# Shaping a nanobody against a bacterial glyoxalase

The target, a bacterial glyoxalase: MIKKVAFFSHRSKDVEQDKRFYGELLGLKLAMNHEDKWIEFDTPEGKTIAIETFSPEGTPPTLALETDDIEAEVARLKSEGVEFRGEIMDNKVCKMAFAIDPSGNTVMLHQIEPARLAQMEAAKEAQS

The starting binder, a 117-residue nanobody: QVQLVESGGGLVQPGGSLRLSCAASRSLSRIFTVGWYRQAPGKERESVASHFFNGFTYYADSVKGRFTISRDNAKNTVYLQMNSLKPEDTAVYYCTTFDFDDFEESWGQGTQVTVSS

In silico complex, binder last:
């Protein structure tokens, strides 16, 4: 089941200039920086804008939607005829899959790994 | 941790073709992005072509329609087919990968392409 917007991601051409734009000019809070390859900025309401340097140049901005069971959601959407590009990929942090909407836009389905989610929730409670 | 070895470079006349190959030491099925960069003497390194695991591709304007990137996951190999070569394509060409598992970038040693009559 889709739970929320996870983030929007933008392909960066110049990570230092984009860090200044989002962090200094727009004043968003730097929430995570993984070696300048994936950087998250949070709005005051806690919405996440990511910039990344690993997709090809020209990769359009990508909407990511969080699901609580990506395998089930991908299987269900494929049974409804939704096109997916590539397989579900996973790592220690998250799983992702790329659906194509009826207009031809790429939409990411995202599921954060349970251990990572628990860490994030513990960090929020420590701050409250 | 991914080791990359390029091959297929050499001397070719204008209008000719070359196919560069890049052998990876690990399965490409876990690789986000494969790409080719080039660097001519005295110039900055520039992206030539990239291939995302979901099929999305990028080509520099200077090579669109002439170059084709592809990957063969069964052979753990990335290819760059270069057609209609011009003297301006003379450069050292580097294969690159970006690993999904640890977000690590890897680069090959490079292969020389020289386009000259």
């Amino acid at each position: 089941m889709i739970k929320k917007v996870a983030f929007f991601s933008h392909r960066s051409k110049d990570v230092e200039q984009d860090k200044r734009f989002y962090g200094e000019l727009l004043g968003l809070k730097l929430a995570m920086n993984h070696e300048d390859k994936w950087i998250e900025f949070d709005t005051p309401e806690g919405k996440t804008i990511a910039i990344e340097t690993f997709s090809p140049e020209g990769t359009p901005p990508t909407l990511a939607l969080e699901t609580d069971d990506i395998e089930a959601e991908v299987a269900r959407l494929k049974s409804e005829g939704v096109e997916f590009r590539g397989e579900i990929m996973d790592n220690k942090v998250c799983k992702m899959a790329f659906a194509i909407d009826p207009s031809g836009n790429t939409v990411m389905l995202h599921q954060i790994e349970p251990a990572r989610l628990a860490q994030m929730e513990a960090a929020k409670e420590a701050q409250s | 941790q991914v080791q990359l070895v390029e091959s297929g470079g050499g001397l070719v006349q204008p209008g000719g073709s070359l196919r560069l190959s890049c052998a990876a030491s690990r399965s490409l099925s876990r690789i986000f992005t494969v790409g080719w960069y080039r660097q001519a003497p005295g110039k900055e390194r520039e992206s030539v072509a990239s291939h995302f695991f979901n099929g999305f591709t990028y080509y520099a304007d200077s090579v669109k329609g002439r170059f084709t990137i592809s990957r063969d996951n069964a052979k753990n190999t990335v290819y760059l087919q270069m057609n209609s070569l011009k003297p301006e394509d003379t450069a050292v060409y580097y294969c690159t990968t970006f690993d999904f598992d640890d977000f690590e970038e890897s680069w090959g040693q490079g292969t020389q392409v020289t386009v000259s009559s």

The site combines target strand residues (H34, K37, W38, M96, F98, I100 and T106) with loop residues (F54 through P60, R85 through E87, and M89 through N91). Numbering runs sequentially along each chain and follows no antibody scheme.

All structures here are modeled, and every effect on binding is a prediction rather than a measurement. Each candidate makes one or more swaps in the parent, the best design so far. The first parent is the starting binder, which the modeling cannot place reliably on the target.

## 1. F100N

Q: Is the F100N variant a weaker or stronger partner for the target?

A: Stronger, the prediction says. The binder now has a credible pose, with N100 in CDR3 resting against target M89 and N91 and hydrogen bonding to N91 and the D90 backbone. An amide probably suits this polar loop because it offers bonds that phenylalanine cannot. This candidate becomes the parent.

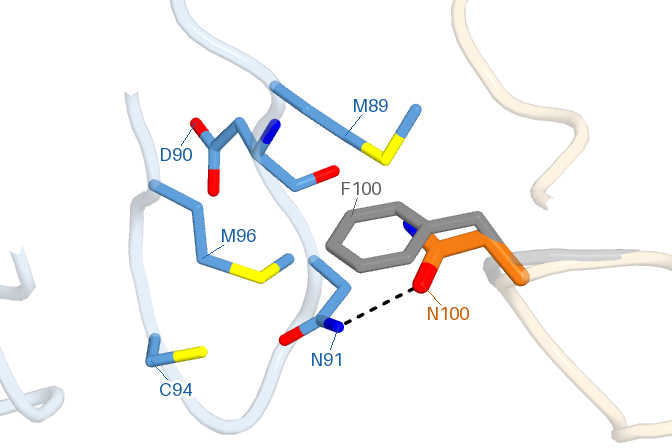
Binder swap F100N beside target M89, D90 and N91, with the old side chain gray, the new one orange and target residues blue. In every panel, a dashed line is a polar contact in that particular model; the text counts only contacts that most of the models share.

## 2. F52L/F56Y

Q: What is the predicted effect of F52L/F56Y on binding?

A: Negative, and strongly so. In the parent's CDR2, F52 covers target F54, S55, P56 and T59, while F56 lies along target P56 and G58 through P60. The candidate has no dependable pose, so neither swap can be singled out. The parent stays.

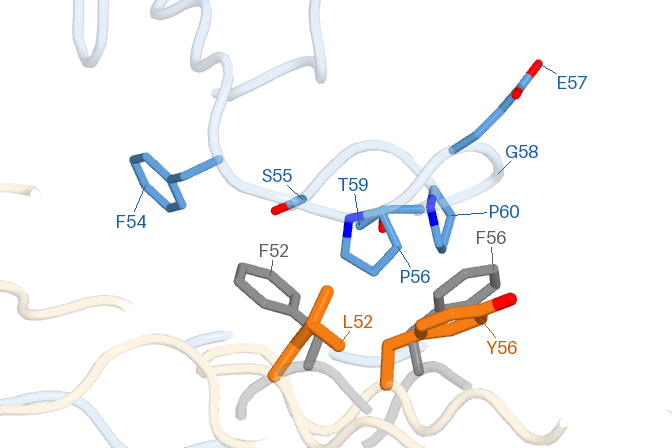
Binder swaps F52L/F56Y by the target loop from F54 to P60.

## 3. F52V/N100R

Q: Weaker or stronger in the model: the binder with F52V/N100R?

A: Neither; it is about level, and the parent stays. Binder V52 reaches only target P56, and R100 gives up the asparagine's hydrogen bonds, merely grazing the target. However, the pose shifts, bringing binder F53 against target W38, E52 and F54, which may offset the losses.

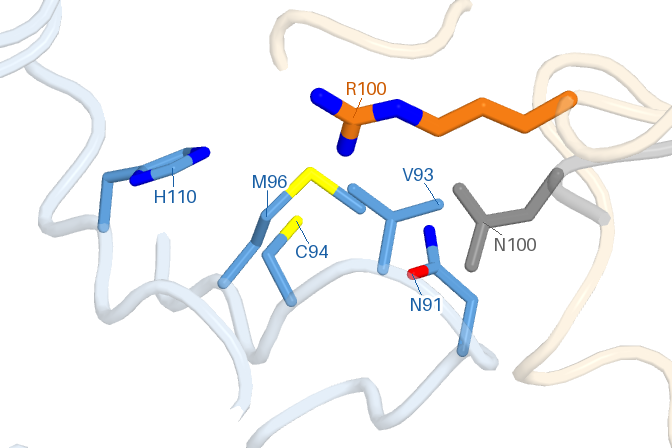
Binder swap N100R near target N91, V93, C94 and H110, with the old binder laid onto the new pose.

## 4. F56R

Q: Would the F56R variant be preferred over the parent for engaging the target?

A: No, the parent is predicted to bind better and is kept. Binder R56 retains target T59 and P60 but loses P56 and G58. A flat ring probably fits this proline-rich turn better than a flexible, charged chain.

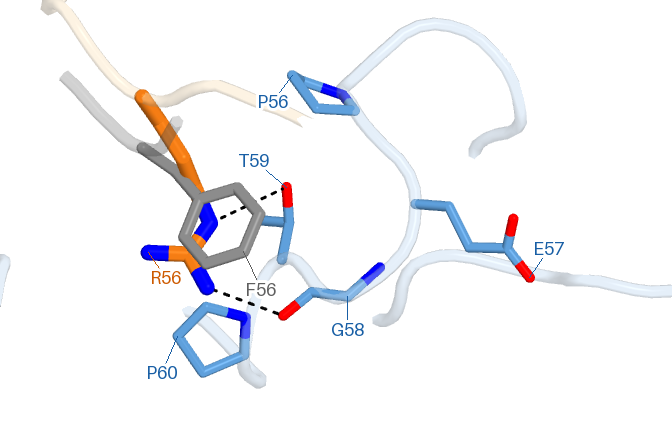
Binder swap F56R alongside target P56 through P60.

## 5. F52Y/N54S

Q: Which direction does the predicted affinity move with F52Y/N54S?

A: Sharply upward. Binder Y52 covers the same target residues as the phenylalanine did, while the smaller S54, also in CDR2, keeps target F98 and lets go of T106. These contacts do not explain the gain, and the credit cannot be divided. Both swaps enter the new parent.

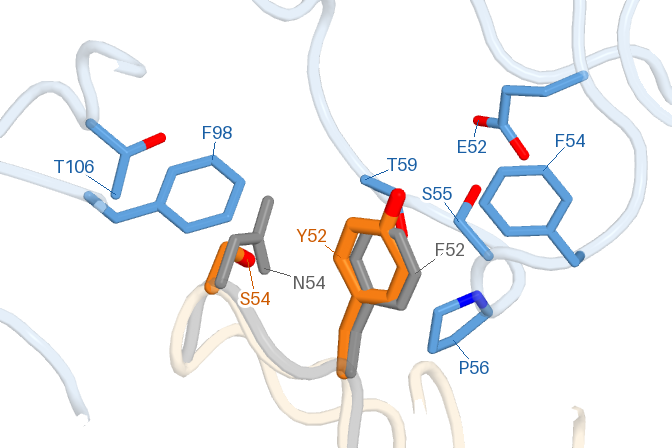
Binder swaps F52Y/N54S among target F54, P56, T59, F98 and T106.

## 6. Y52I/F56Y/N100L

Q: What is the net effect on binding when the parent is altered by Y52I/F56Y/N100L?

A: A predicted net loss, so the parent stays. Binder Y56 adds hydrogen bonds to the backbone of target E57 and G58, but I52 holds only P56. Binder L100 trades its bonds to target D90 and N91 for nonpolar contact with F54 and M96. The losses apparently outweigh the additions.

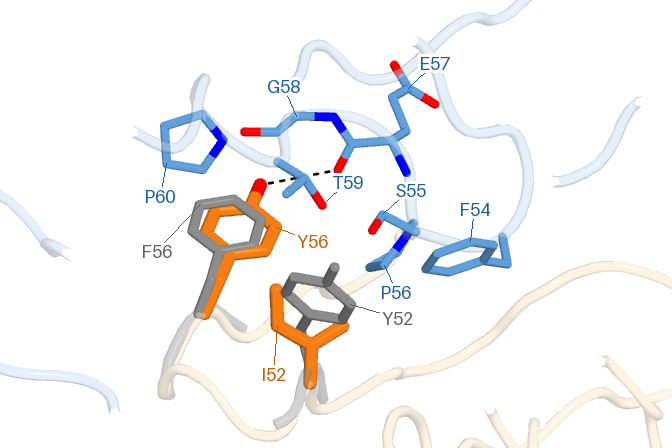
Binder swaps Y52I and F56Y along target F54 through P60.

## 7. R30N/F53I/F103W

Q: Does R30N/F53I/F103W make the binder a weaker or stronger partner?

A: Stronger, it appears from the model. In CDR1, N30 loses arginine's salt bridge to target D90 but keeps the hydrogen bond to its backbone. Binder I53 retains target M89 and F98 while releasing M96. In CDR3, W103 meets target H34, K37, W38 and F54 as before, perhaps filling this aromatic patch more fully. Binder S54 also gains contact with target T106 and a bond from its backbone to R85. No swap is isolated, and all three pass into the new parent.

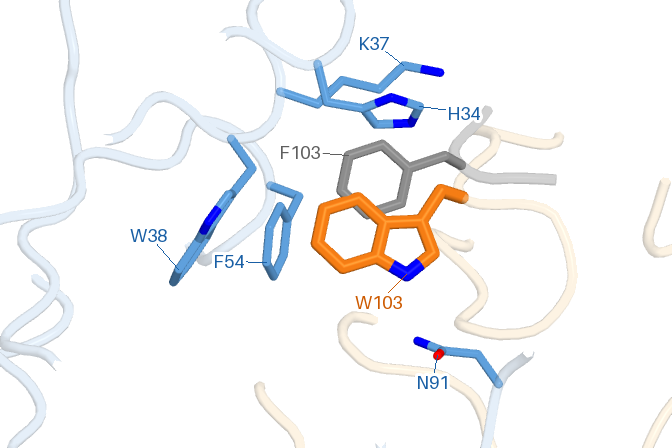
Binder swap F103W beside target H34, K37, W38 and F54.

## 8. S29R/F32Y/S50L

Q: How is S29R/F32Y/S50L expected to affect binding?

A: Negatively, by a wide margin. Binder R29 turns a glancing contact into a salt bridge with target E87 and a bond to the I88 backbone. Binder Y32 still meets target F54, M89 and M96, and L50 still meets P56. The contacts leave the drop unexplained, though a hydroxyl among nonpolar residues or crowding by leucine could contribute. The parent stays.

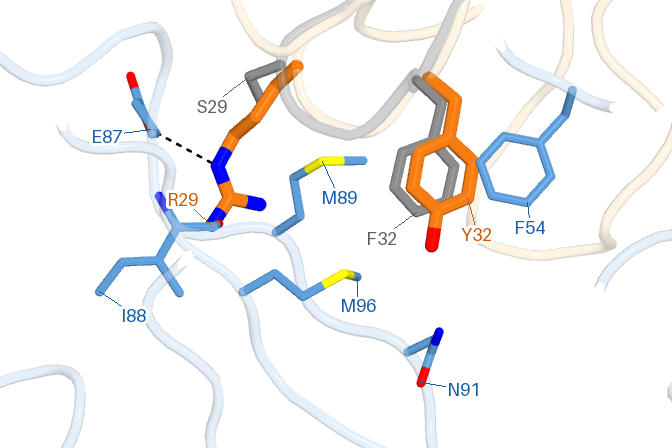
Binder swaps S29R and F32Y near target F54, E87, M89 and M96.

## 9. Y52I

Q: Weaker or stronger: the binder with Y52I alone?

A: Much weaker, by prediction. Binder I52 keeps target P56 but loses F54, S55 and T59. Elsewhere, binder F32 leaves target M96 and T33 leaves P56. In this pose, a broad ring seems to span the loop and seat its neighbors as a branched chain cannot; valine was tolerated only with another swap and a shifted pose. The parent stays.

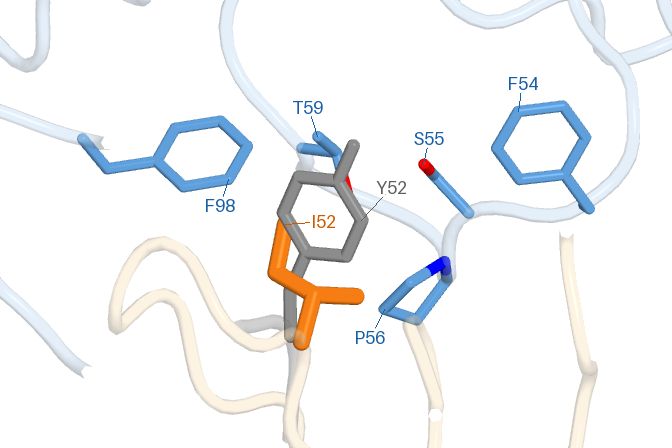
Binder swap Y52I facing target F54, S55, P56 and T59.

## 10. N30K/F56L/Y58W

Q: Would the N30K/F56L/Y58W variant be preferred over the parent?

A: No, the parent is expected to bind far better and remains. Binder K30 gives up the bond to the target's D90 backbone and lies against E87 instead. Binder L56 keeps only target T59, while W58 touches E57 as tyrosine did. The lost bond and the thinner loop coverage may both contribute.

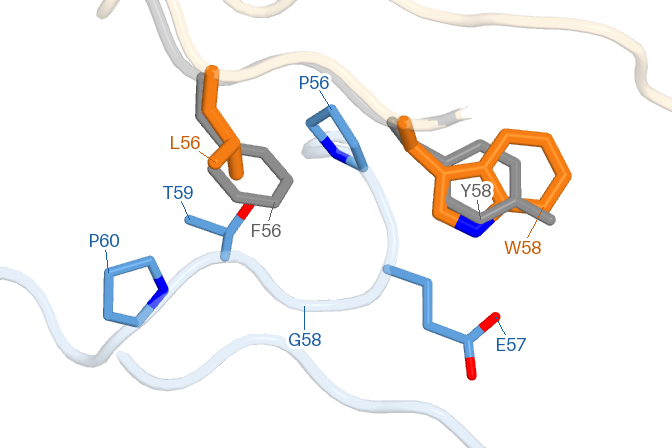
Binder swaps F56L and Y58W by target P56 through P60.

## 11. N30S/G55N

Q: Which way does the computed affinity move with N30S/G55N?

A: Downward. Binder S30 only brushes target M89 and seems too short to reach the D90 backbone. Binder N55 makes fuller contact with target R85 than glycine did, but may restrict how CDR2 turns. Either swap could be responsible, and neither is kept.

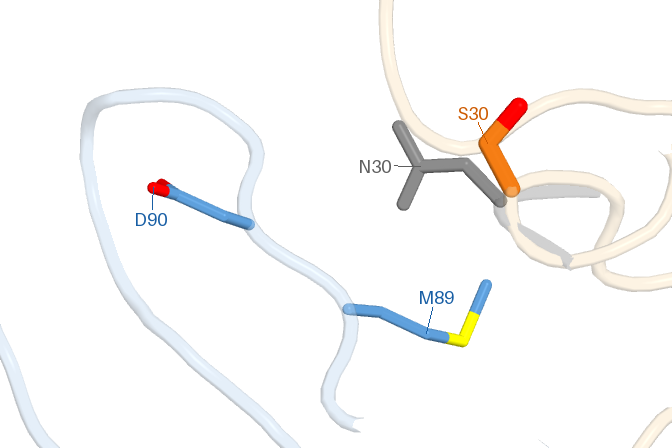
Binder swap N30S near target M89 and D90.

## 12. T33I/F56S/F98L

Q: What is the net effect of altering the parent with T33I/F56S/F98L?

A: A large predicted loss, with no trustworthy pose. In the parent, binder T33 bonds to the target's F54 backbone and touches P56, binder F56 lines the adjoining turn, and binder F98 meets target K37 and F54. Removing a hydroxyl and two rings together plausibly strips too much support from this region. The parent stays.

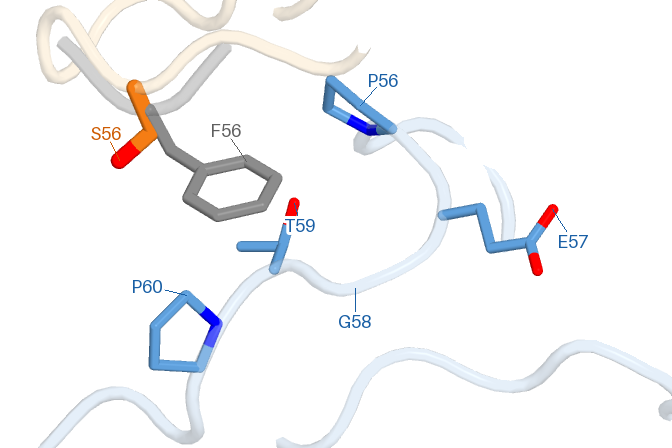
Binder swap F56S by target P56 through P60, with the variant laid onto the earlier design's pose.

## 13. F32L/Y52I/W103F

Q: Is the F32L/Y52I/W103F variant a weaker or stronger partner for the target?

A: Far weaker, the model suggests. Binder L32 loses target M96, I52 loses T59, and F103 stays in the aromatic patch but lacks the bond from its backbone to target K37. Y52I is very costly alone, so the other swaps are hard to judge. The parent stays.

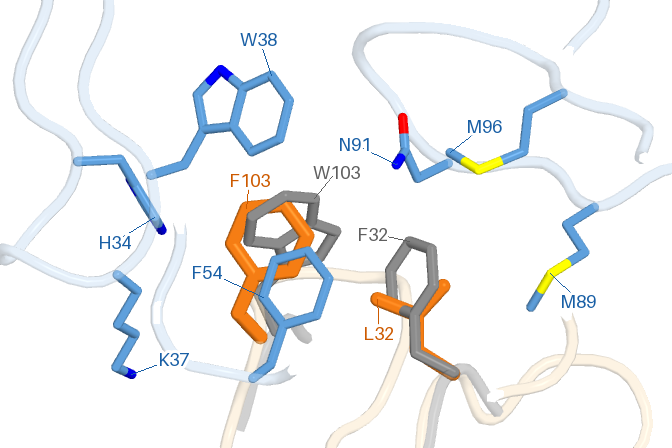
Binder swaps F32L and W103F among target H34, K37, W38, F54, M89 and M96.

## 14. I53L

Q: What is the modeled effect of I53L on binding?

A: Negative. Both side chains sit against target M89 and F98, so the contacts give no reason. The two are isomers, and isoleucine's branch nearer the backbone may simply fit better here. The parent keeps I53.

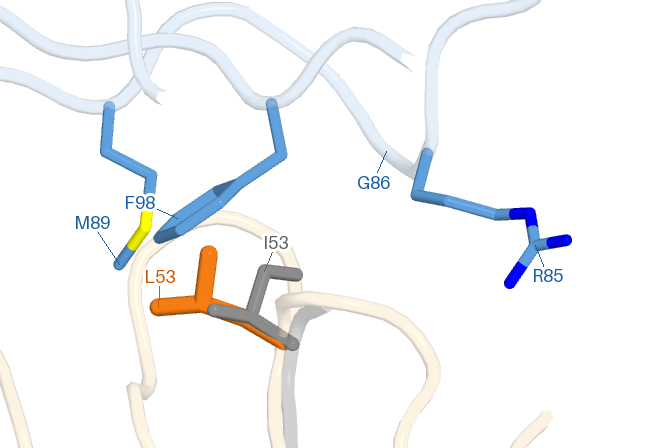
Binder swap I53L beside target R85, G86, M89 and F98.

## 15. S29H/N30A/W103Q

Q: Weaker or stronger: the binder with S29H/N30A/W103Q?

A: Far weaker in the prediction, and its placement is uncertain. The parent's S29 hardly engages the target, but alanine cannot reproduce N30's side-chain bond to target D90, and glutamine lacks W103's broad face for target H34, W38 and F54. Those two losses are plausible causes, though neither is isolated. The parent stays.

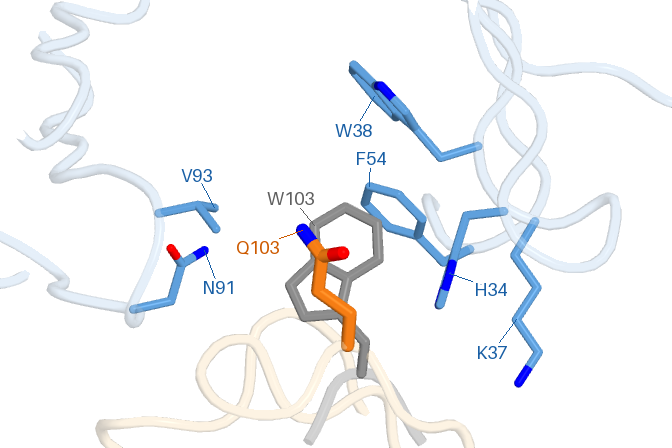
Binder swap W103Q near target H34, K37, W38 and F54.

## 16. Y52I/F56Y/W103L

Q: Would the Y52I/F56Y/W103L variant be preferred for engaging the target?

A: No, the parent's predicted binding is much better, and it is kept. Binder I52 again holds only target P56. Binder L103 keeps target H34 and the bond to K37 but loses W38 and F54. Binder Y56 bonds to the backbone of target E57 and G58, yet any benefit fails to make up for the accompanying changes.

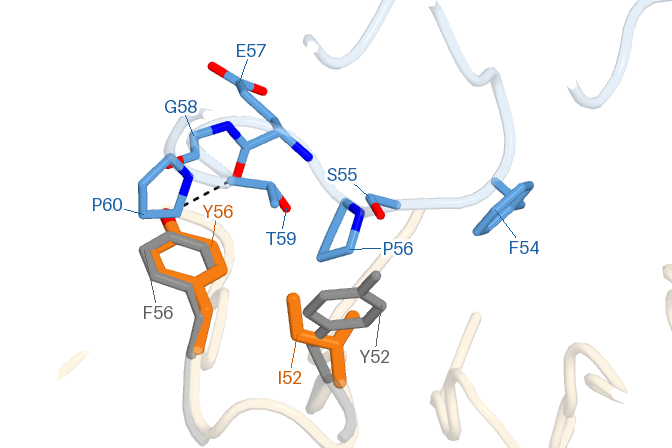
Binder swaps Y52I and F56Y against target F54 through P60.

## 17. Y52I/S54N

Q: Which direction does the expected affinity move with Y52I/S54N?

A: Steeply downward. Binder I52 loses target F54 and S55, and binder T33 loses its bond to the target's F54 backbone. Binder N54 keeps target F98 and T106 but not the bond to R85. Y52I could account for the drop alone, leaving the value of serine at 54 unsettled. The parent stays.

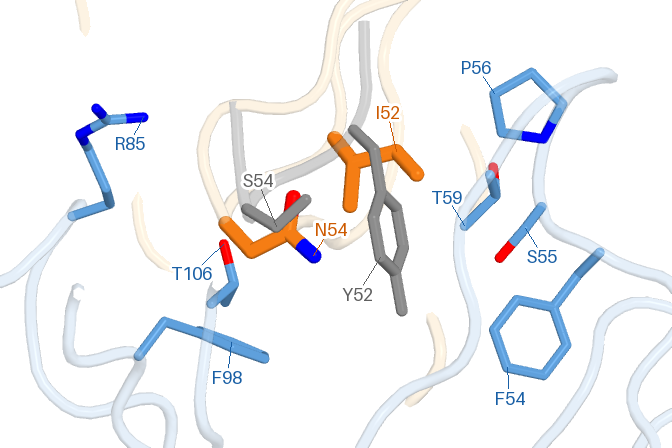
Binder swaps Y52I/S54N near target F54, P56, T59, R85, F98 and T106.

## 18. S29E/F56L

Q: What is the net effect on binding when the parent takes on S29E/F56L?

A: A net loss, as modeled. Binder E29 brings a negative charge close to target E87, which probably repels it. Binder L56 again touches only target T59, giving up P56, G58 and P60. Both could weaken the fit, and the parent stays.

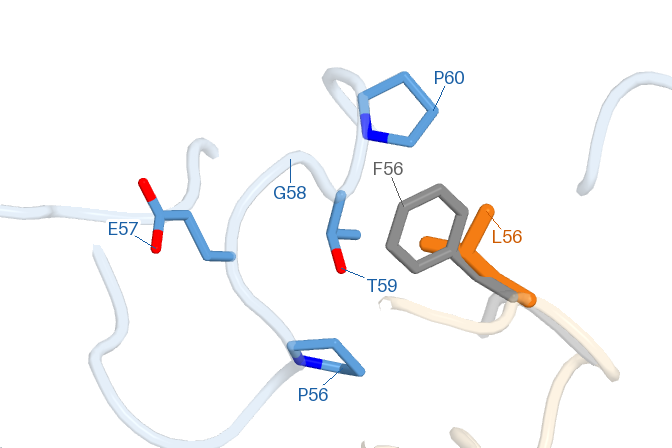
Binder swap F56L next to target P56 through P60.

## The final design

Candidate 7 is the best overall, carrying R30N/F52Y/F53I/N54S/F100N/F103W. It is predicted to bind far better than the starting nanobody, and its modeled interface is confident.

Its sequence: QVQLVESGGGLVQPGGSLRLSCAASRSLSNIFTVGWYRQAPGKERESVASHYISGFTYYADSVKGRFTISRDNAKNTVYLQMNSLKPEDTAVYYCTTFDNDDWEESWGQGTQVTVSS

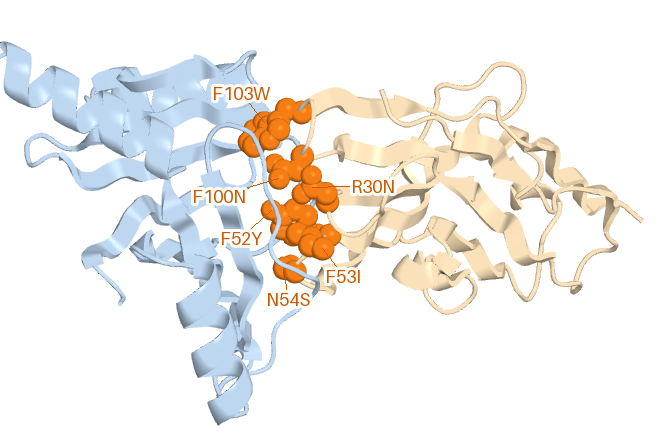
The whole final complex, with the target pale blue, the binder pale orange and side chains that differ from the start as orange spheres.

## What the target wants

Along the target loop from F54 to P60, the predictions favor aromatic rings at binder positions 52 and 56, with tyrosine and phenylalanine the best pair tried. Binder T33 adds a hydrogen bond to this loop's backbone, and S50 and Y58 flank it.

At target D90 and N91, they favor asparagines at binder positions 30 and 100, which supply hydrogen bonds without charge. Over target M89, M96 and F98, the preferred design places nonpolar F32 and I53, with small S54 alongside. Against the patch formed by target H34, K37, W38 and F54, it places W103, supported by binder F98. Of these choices, only N100, Y52, I53 and F56 are backed by single swaps; the rest rely on combinations.

The predictions argue against isoleucine at binder position 52, leucine at 53 and arginine at 56. More tentatively, they disfavor shrinking the rings at 32, 56, 98 or 103, or placing an acid near target E87. An added salt bridge or hydrogen bond does not guarantee a predicted gain, especially when ring contact is lost elsewhere.